# Side-chain preferences of a minibinder against an RNA 2',3'-cyclic phosphodiesterase

The target was the RNA 2',3'-cyclic phosphodiesterase of *Shewanella*.

Target sequence: MSKKLFLGFAPEPHNLAKLLRLQHELHPWLNRNAKPVAVANLHLTLAFLGQVPPTEMERLRKAVARLHKPAFSLTLDRLRHWSGPKILCLSGEATDPGLAALASDSQRLCHELGLHCSEQAFTPHISLFRKVKQAPEHKPEPLSLTPHKLHLYESLSAEDGVHYQIIESWELTSD

Starting minibinder sequence: MLSREEILKELRKLSKKDLKHLKDEVFPAIDLGPDAWQHPPTEEMTKVLNSVFGGGSSDDEEDLEEFYEAIEEVLNE

Folding the sequences together gives this model.
Amino acid sequence: MSKKLFLGFAPEPHNLAKLLRLQHELHPWLNRNAKPVAVANLHLTLAFLGQVPPTEMERLRKAVARLHKPAFSLTLDRLRHWSGPKILCLSGEATDPGLAALASDSQRLCHELGLHCSEQAFTPHISLFRKVKQAPEHKPEPLSLTPHKLHLYESLSAEDGVHYQIIESWELTSD
Amino acid sequence: MLSREEILKELRKLSKKDLKHLKDEVFPAIDLGPDAWQHPPTEEMTKVLNSVFGGGSSDDEEDLEEFYEAIEEVLNE
């Protein structure tokens, strides 16, 4: 049975608290049907992998294990509304060379494994709300991320929406 | 959501580059939901999305599958 997978990072607990506060501050200014991303689902995606069959899982895990995974620093300091898909997210630029290399290496890994991958430039962000009809006026406090682990996430469907579960993790290396 | 024929008409307004970008963002949204978009749409993609889905949500899996199939149809013309 194929798994719906992506690679990404979980916010550290102190940043998770800041994200929850930001969601609380924003919510009253949004349309009434806007939906906050659940706390358990808050994440930064590195690479969407798509549906991966069981026969490919060992190859995938070995390929991810071989990636050079430098520790990095990332600042998310811009509130962005993508009005087409109606997503409100906190975004930044991948200026850290380690993160930029990891994103590029992850894209190459997807190509080598025959997985679906985008040709668009890596756009680091954490989604905060969905079903957002118009951009709110708000200047967020910058969020500084320094995750310790790269996670392999599985997306599971339930009656109340999708739930992301970490199924494997790798340490980032300090250099 | 617009009818299939109206969707095709809207999609034909996009460049091949924008169609491929749109396809690559809609594909993960089918399985993971709309917060699975990885990259911002272009201005032209946004116009098409708003036309096809109106002011409503694009998080219905069946609607997204139909939309994805329409994108593929236009790309193969």

Every structure and binding outcome described here was predicted by computation rather than measured.

## The central loop and its flanking helices

The first step put phenylalanine in place of the binder's Trp37, a loop residue that lay against target Trp82, Pro85 and Ile87 and made a backbone hydrogen bond to His125. The prediction was essentially no change in binding, and the starting sequence remained the working design. Phenylalanine kept only the Trp82 and Pro85 contacts, suggesting that a smaller aromatic ring sufficed.

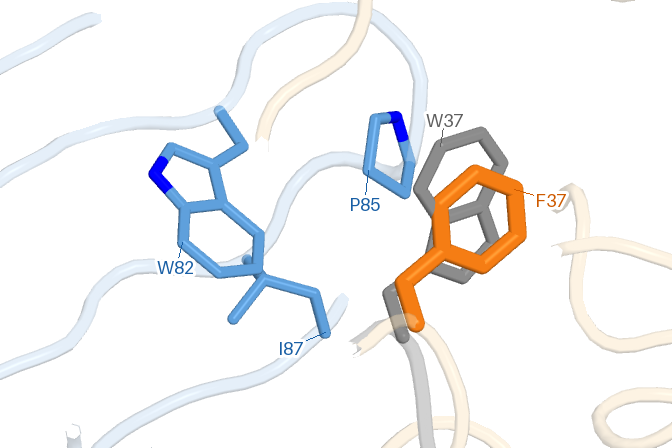
Phenylalanine (orange) in place of Trp37 (gray), with target Trp82, Pro85 and Ile87 in blue. Throughout, dashed lines are the polar contacts of just the one model drawn; a bond that most other predictions lack is treated as absent in the text.

Aspartate was introduced in place of Thr46, which grazed target Ser83 and Gly84 from helix 3. The computed verdict was favorable, and the substitution was carried forward. Asp46 hydrogen-bonded to Ser83 and the Gly84 backbone, its carboxylate probably suiting the donors in this target loop.

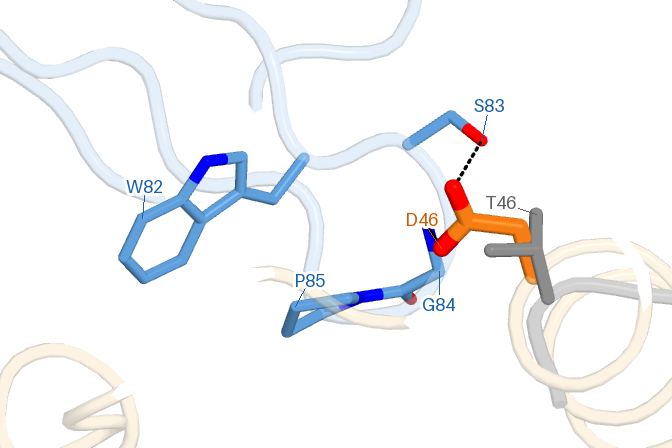
Aspartate in place of Thr46, with target Ser83 and Gly84.

In helix 2, leucine took the place of Pro28, which rested on target Phe48. No appreciable effect on binding was predicted, so proline stayed. Leucine reached target His116 as well as Phe48, but the wider contact brought no evident benefit.

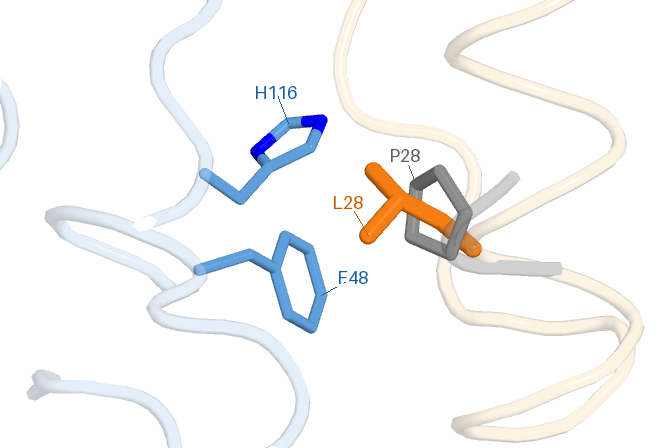
Leucine in place of Pro28, with target Phe48 and His116.

## Helix 3 and the target's Ser83 loop

Glutamate was tried in place of Asp46, the hydrogen-bonding partner of target Ser83 and Gly84. The variant was classed as lowering predicted affinity and was discarded. Glu46 still bonded to Ser83 but no longer to Gly84, so the extra methylene probably carried the carboxylate beyond its best position.

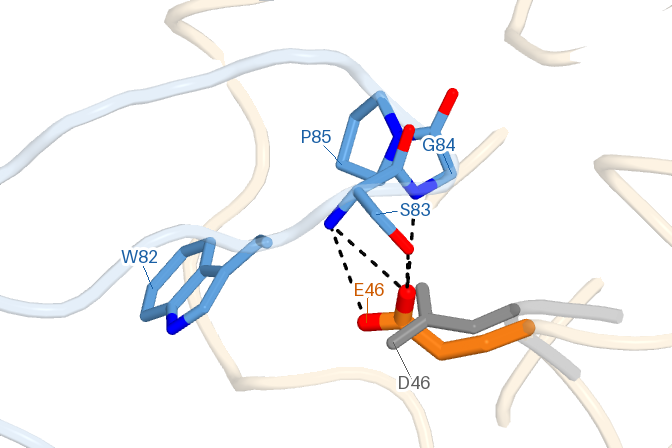
Glutamate in place of Asp46, with target Ser83 and Gly84.

One turn along the helix, aspartate was put in place of Asn50, which hydrogen-bonded to target Ser83. Modelling indicated impaired binding, and asparagine was retained. Asp50 found no stable partner on the target, perhaps because it lacked the amide's donor group or was repelled by the binder's nearby Asp46.

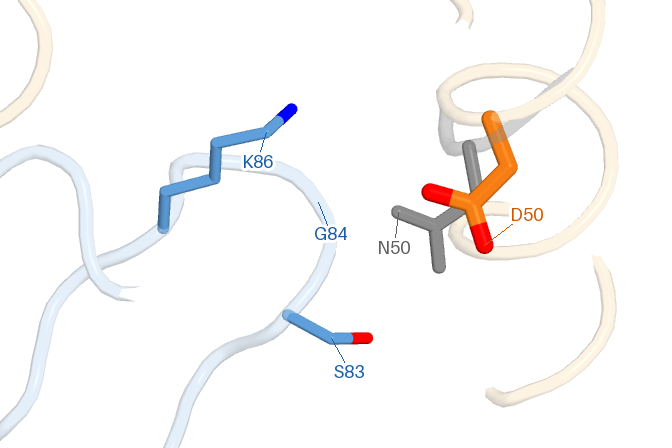
Aspartate in place of Asn50, with target Ser83, Gly84 and Lys86.

Valine in place of Leu49, which lay against target Gly84, gave no real change in predicted binding and was not adopted. The shorter side chain still met Gly84, which may explain the tolerance.

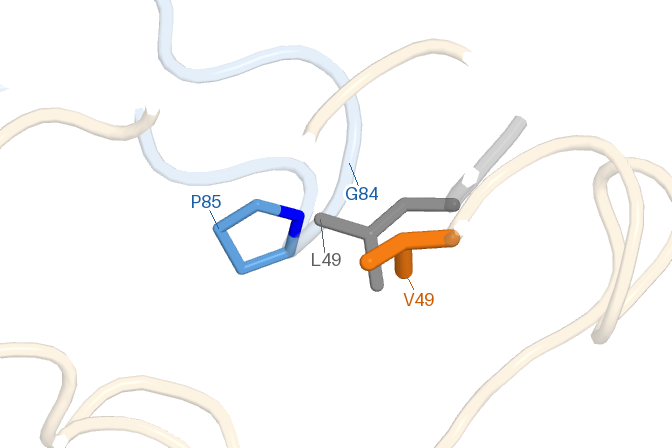
Valine in place of Leu49, with target Gly84 and Pro85.

## The binder's loops

Aspartate was evaluated in place of Pro40, a central-loop residue seated against target Trp82 and Thr123. The computed call was strongly unfavorable, and proline was kept. Asp40 formed a salt bridge with target Arg80 and a hydrogen bond to Trp82 but lost Thr123. These polar interactions apparently could not replace the fit of the proline ring.

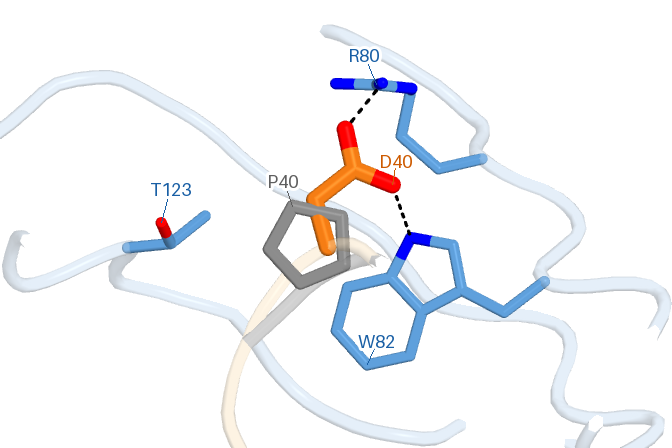
Aspartate in place of Pro40, with target Arg80, Trp82 and Thr123.

Leucine in place of Pro40 presented a nonpolar side chain to the same Trp82 and Thr123 surface. Its predicted effect was highly unfavorable, and it was rejected. The variant could not be placed reliably on the target, leaving no contacts to interpret, but hydrophobicity alone seemed insufficient here.

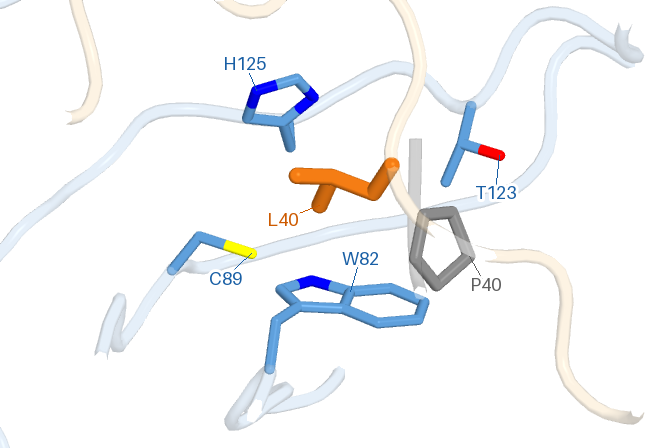
Leucine in place of Pro40, with target Trp82, Thr123 and His125.

The next step put valine in place of Gln38, a loop residue that touched target Phe48 in the working design. The variant was predicted to be affinity-lowering and was set aside. Val38 met target Thr45 instead. A short, branched side chain may have suited the loop poorly, although the contacts did not establish a cause.

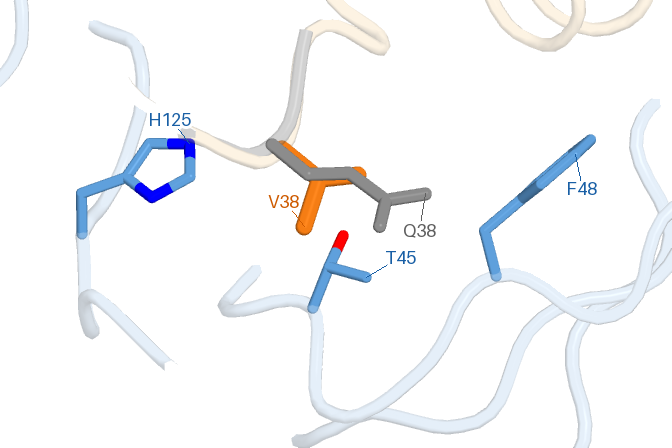
Valine in place of Gln38, with target Thr45 and Phe48.

Isoleucine was then tried in place of Pro40, the neighbor of target Trp82 and Thr123. The model returned severely impaired binding, and the working design stood. No dependable bound arrangement emerged. Taken with aspartate and leucine, this suggested that the loop relied on proline's compact shape or its restraint of the backbone.

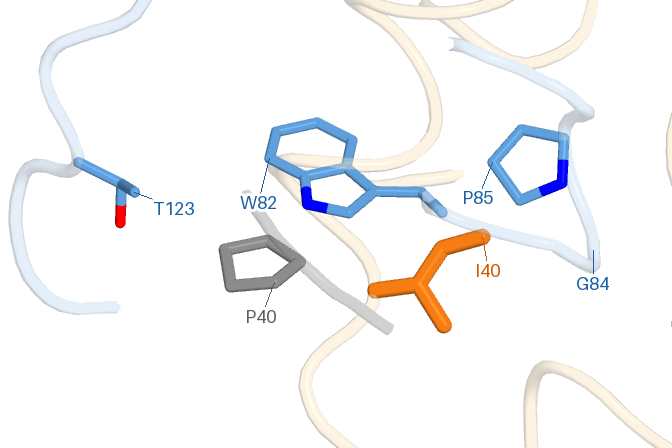
Isoleucine in place of Pro40, overlaid on the earlier design's pose, with target Trp82 and Thr123.

In the loop following helix 3, isoleucine took the place of Gly55, which only brushed target Lys86 and Lys133. Expected binding was about the same, and glycine stayed. Ile55 remained just as marginal, presumably finding little nonpolar surface to cover.

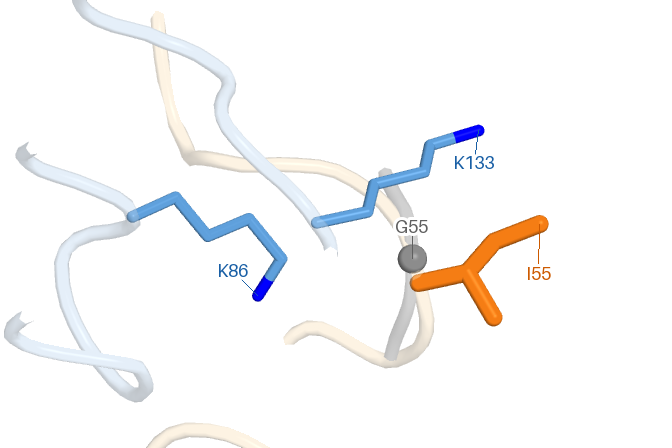
Isoleucine in place of Gly55, with target Lys86 and Lys133.

## Helix 2 and the adjoining loop

Histidine was assessed in place of Asp24, a helix 2 residue in contact with target His116. The computed verdict was neutral, so aspartate remained. His24 made a backbone hydrogen bond to His116 and also touched target Ser118, additions that apparently counted for little.

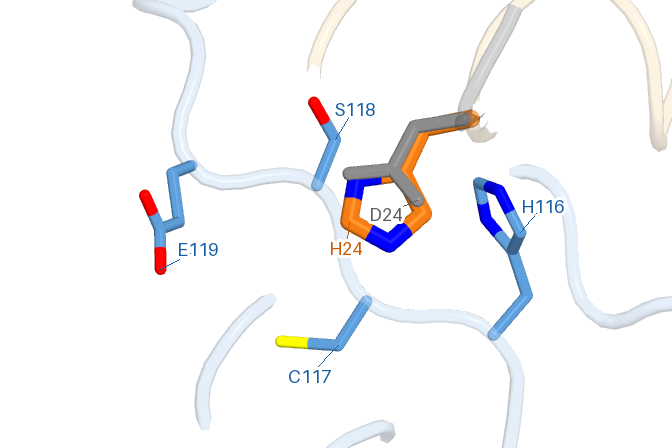
Histidine in place of Asp24, with target His116 and Ser118.

Tyrosine in place of His21, which leaned on target Gln120 from the same helix, was modelled as unfavorable for binding and was dropped. Tyr21 still touched Gln120, and the contacts offered no clear explanation for the decline.

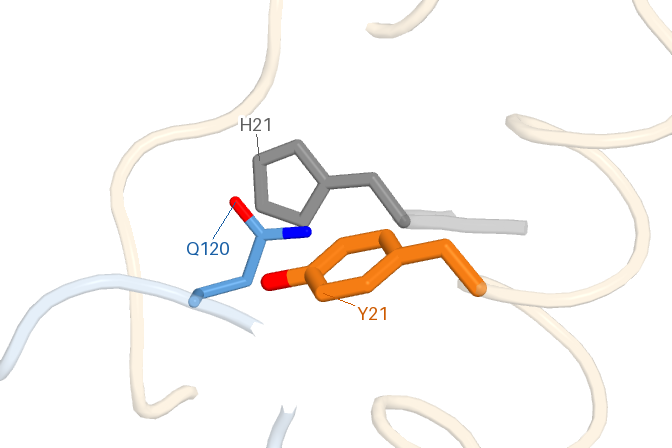
Tyrosine in place of His21, with target Gln120.

Isoleucine was put in place of Pro28, beside target Phe48. The variant was classed as greatly enhancing predicted affinity and became the working design. Ile28 kept the Phe48 contact while its surroundings shifted. Binder Asp31 gained contact with Phe48 and a backbone hydrogen bond to target Ser155, and binder Asp35 gained a backbone hydrogen bond to target Ser127. Meanwhile, binder Leu32 and Gln38 lost touch with Ser155 and Phe48, respectively. Because leucine had been neutral here, removing proline could not alone explain the gain; isoleucine's branching near the backbone may have seated the helix better.

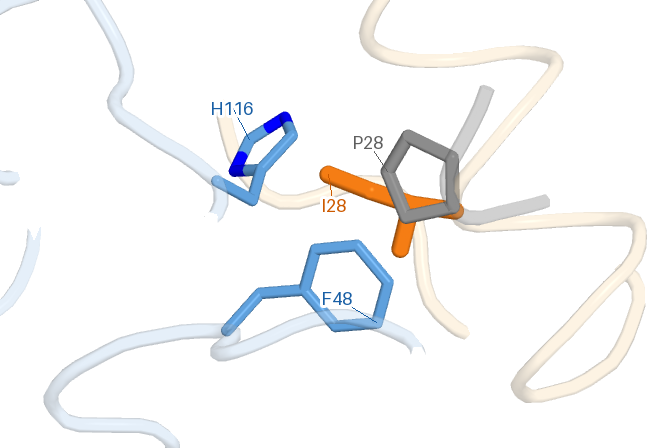
Isoleucine in place of Pro28, with target Phe48 and His116.

Tyrosine was introduced in place of the loop residue His39, which touched target Gln120 and hydrogen-bonded to the Ala121 backbone. The calculation gave greatly impaired binding, and histidine was retained. Tyr39 lay against target Ser118, Gln120 and Ala121 without that hydrogen bond, and the bond from binder Asp31 to target Ser155 also disappeared. The larger ring probably could not reproduce histidine's polar geometry.

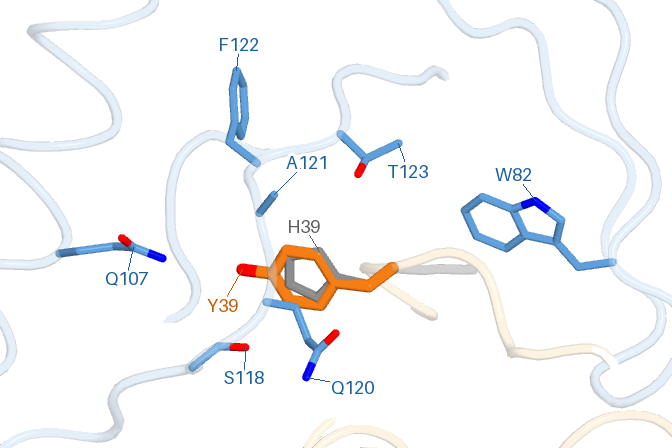
Tyrosine in place of His39, with target Ser118, Gln120 and Ala121.

Leucine was put in place of Asp31, a helix 2 residue that contacted target Lys4, Phe48 and Gln51, with a hydrogen bond to Gln51 and a backbone one to Ser155. The prediction was a better binder, and the substitution was kept. Leu31 gave up the Gln51 hydrogen bond, preserved the other contacts and added target Gly50. Despite the nearby lysine, this patch of strands seemed to reward nonpolar coverage over negative charge.

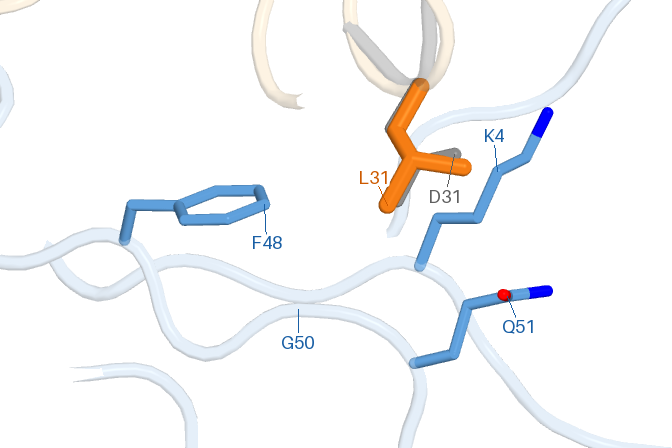
Leucine in place of Asp31, with target Lys4, Phe48, Gly50 and Gln51.

## The interface as a whole

The best design combined Ile28, Leu31 and Asp46. It was predicted to bind far better than the starting sequence, and its interface was modelled with confidence.

Final sequence: MLSREEILKELRKLSKKDLKHLKDEVFIAILLGPDAWQHPPTEEMDKVLNSVFGGGSSDDEEDLEEFYEAIEEVLNE

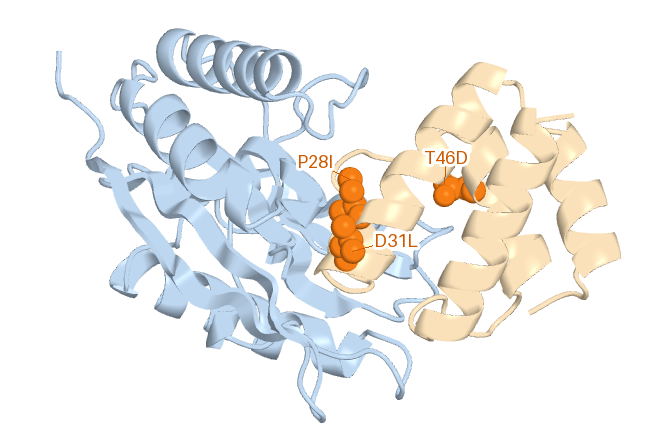
The final complex, with the target in pale blue, the binder in pale orange and the substituted side chains as orange spheres.

On helix 2, the predictions favored nonpolar side chains around target Phe48: isoleucine at binder position 28 and leucine at 31, alongside the unvaried Phe27 and Leu32. In the central loop, they favored proline at 40 against target Trp82 and Thr123, histidine at 39 bonded to the target's Ala121 backbone, and glutamine at 38, while either tryptophan or phenylalanine served at 37. On helix 3, they favored short hydrogen-bonding side chains facing the target's Ser83 loop, namely aspartate at 46 and asparagine at 50.

The predictions weighed most heavily against replacing binder Pro40 or putting tyrosine at 39, and also against tyrosine at 21, valine at 38, glutamate at 46 and aspartate at 50. The substitutions tried at 24, 49 and 55 made little difference. Added contacts alone were a poor guide to predicted binding, which appeared to depend more on side-chain shape and the placement of polar groups.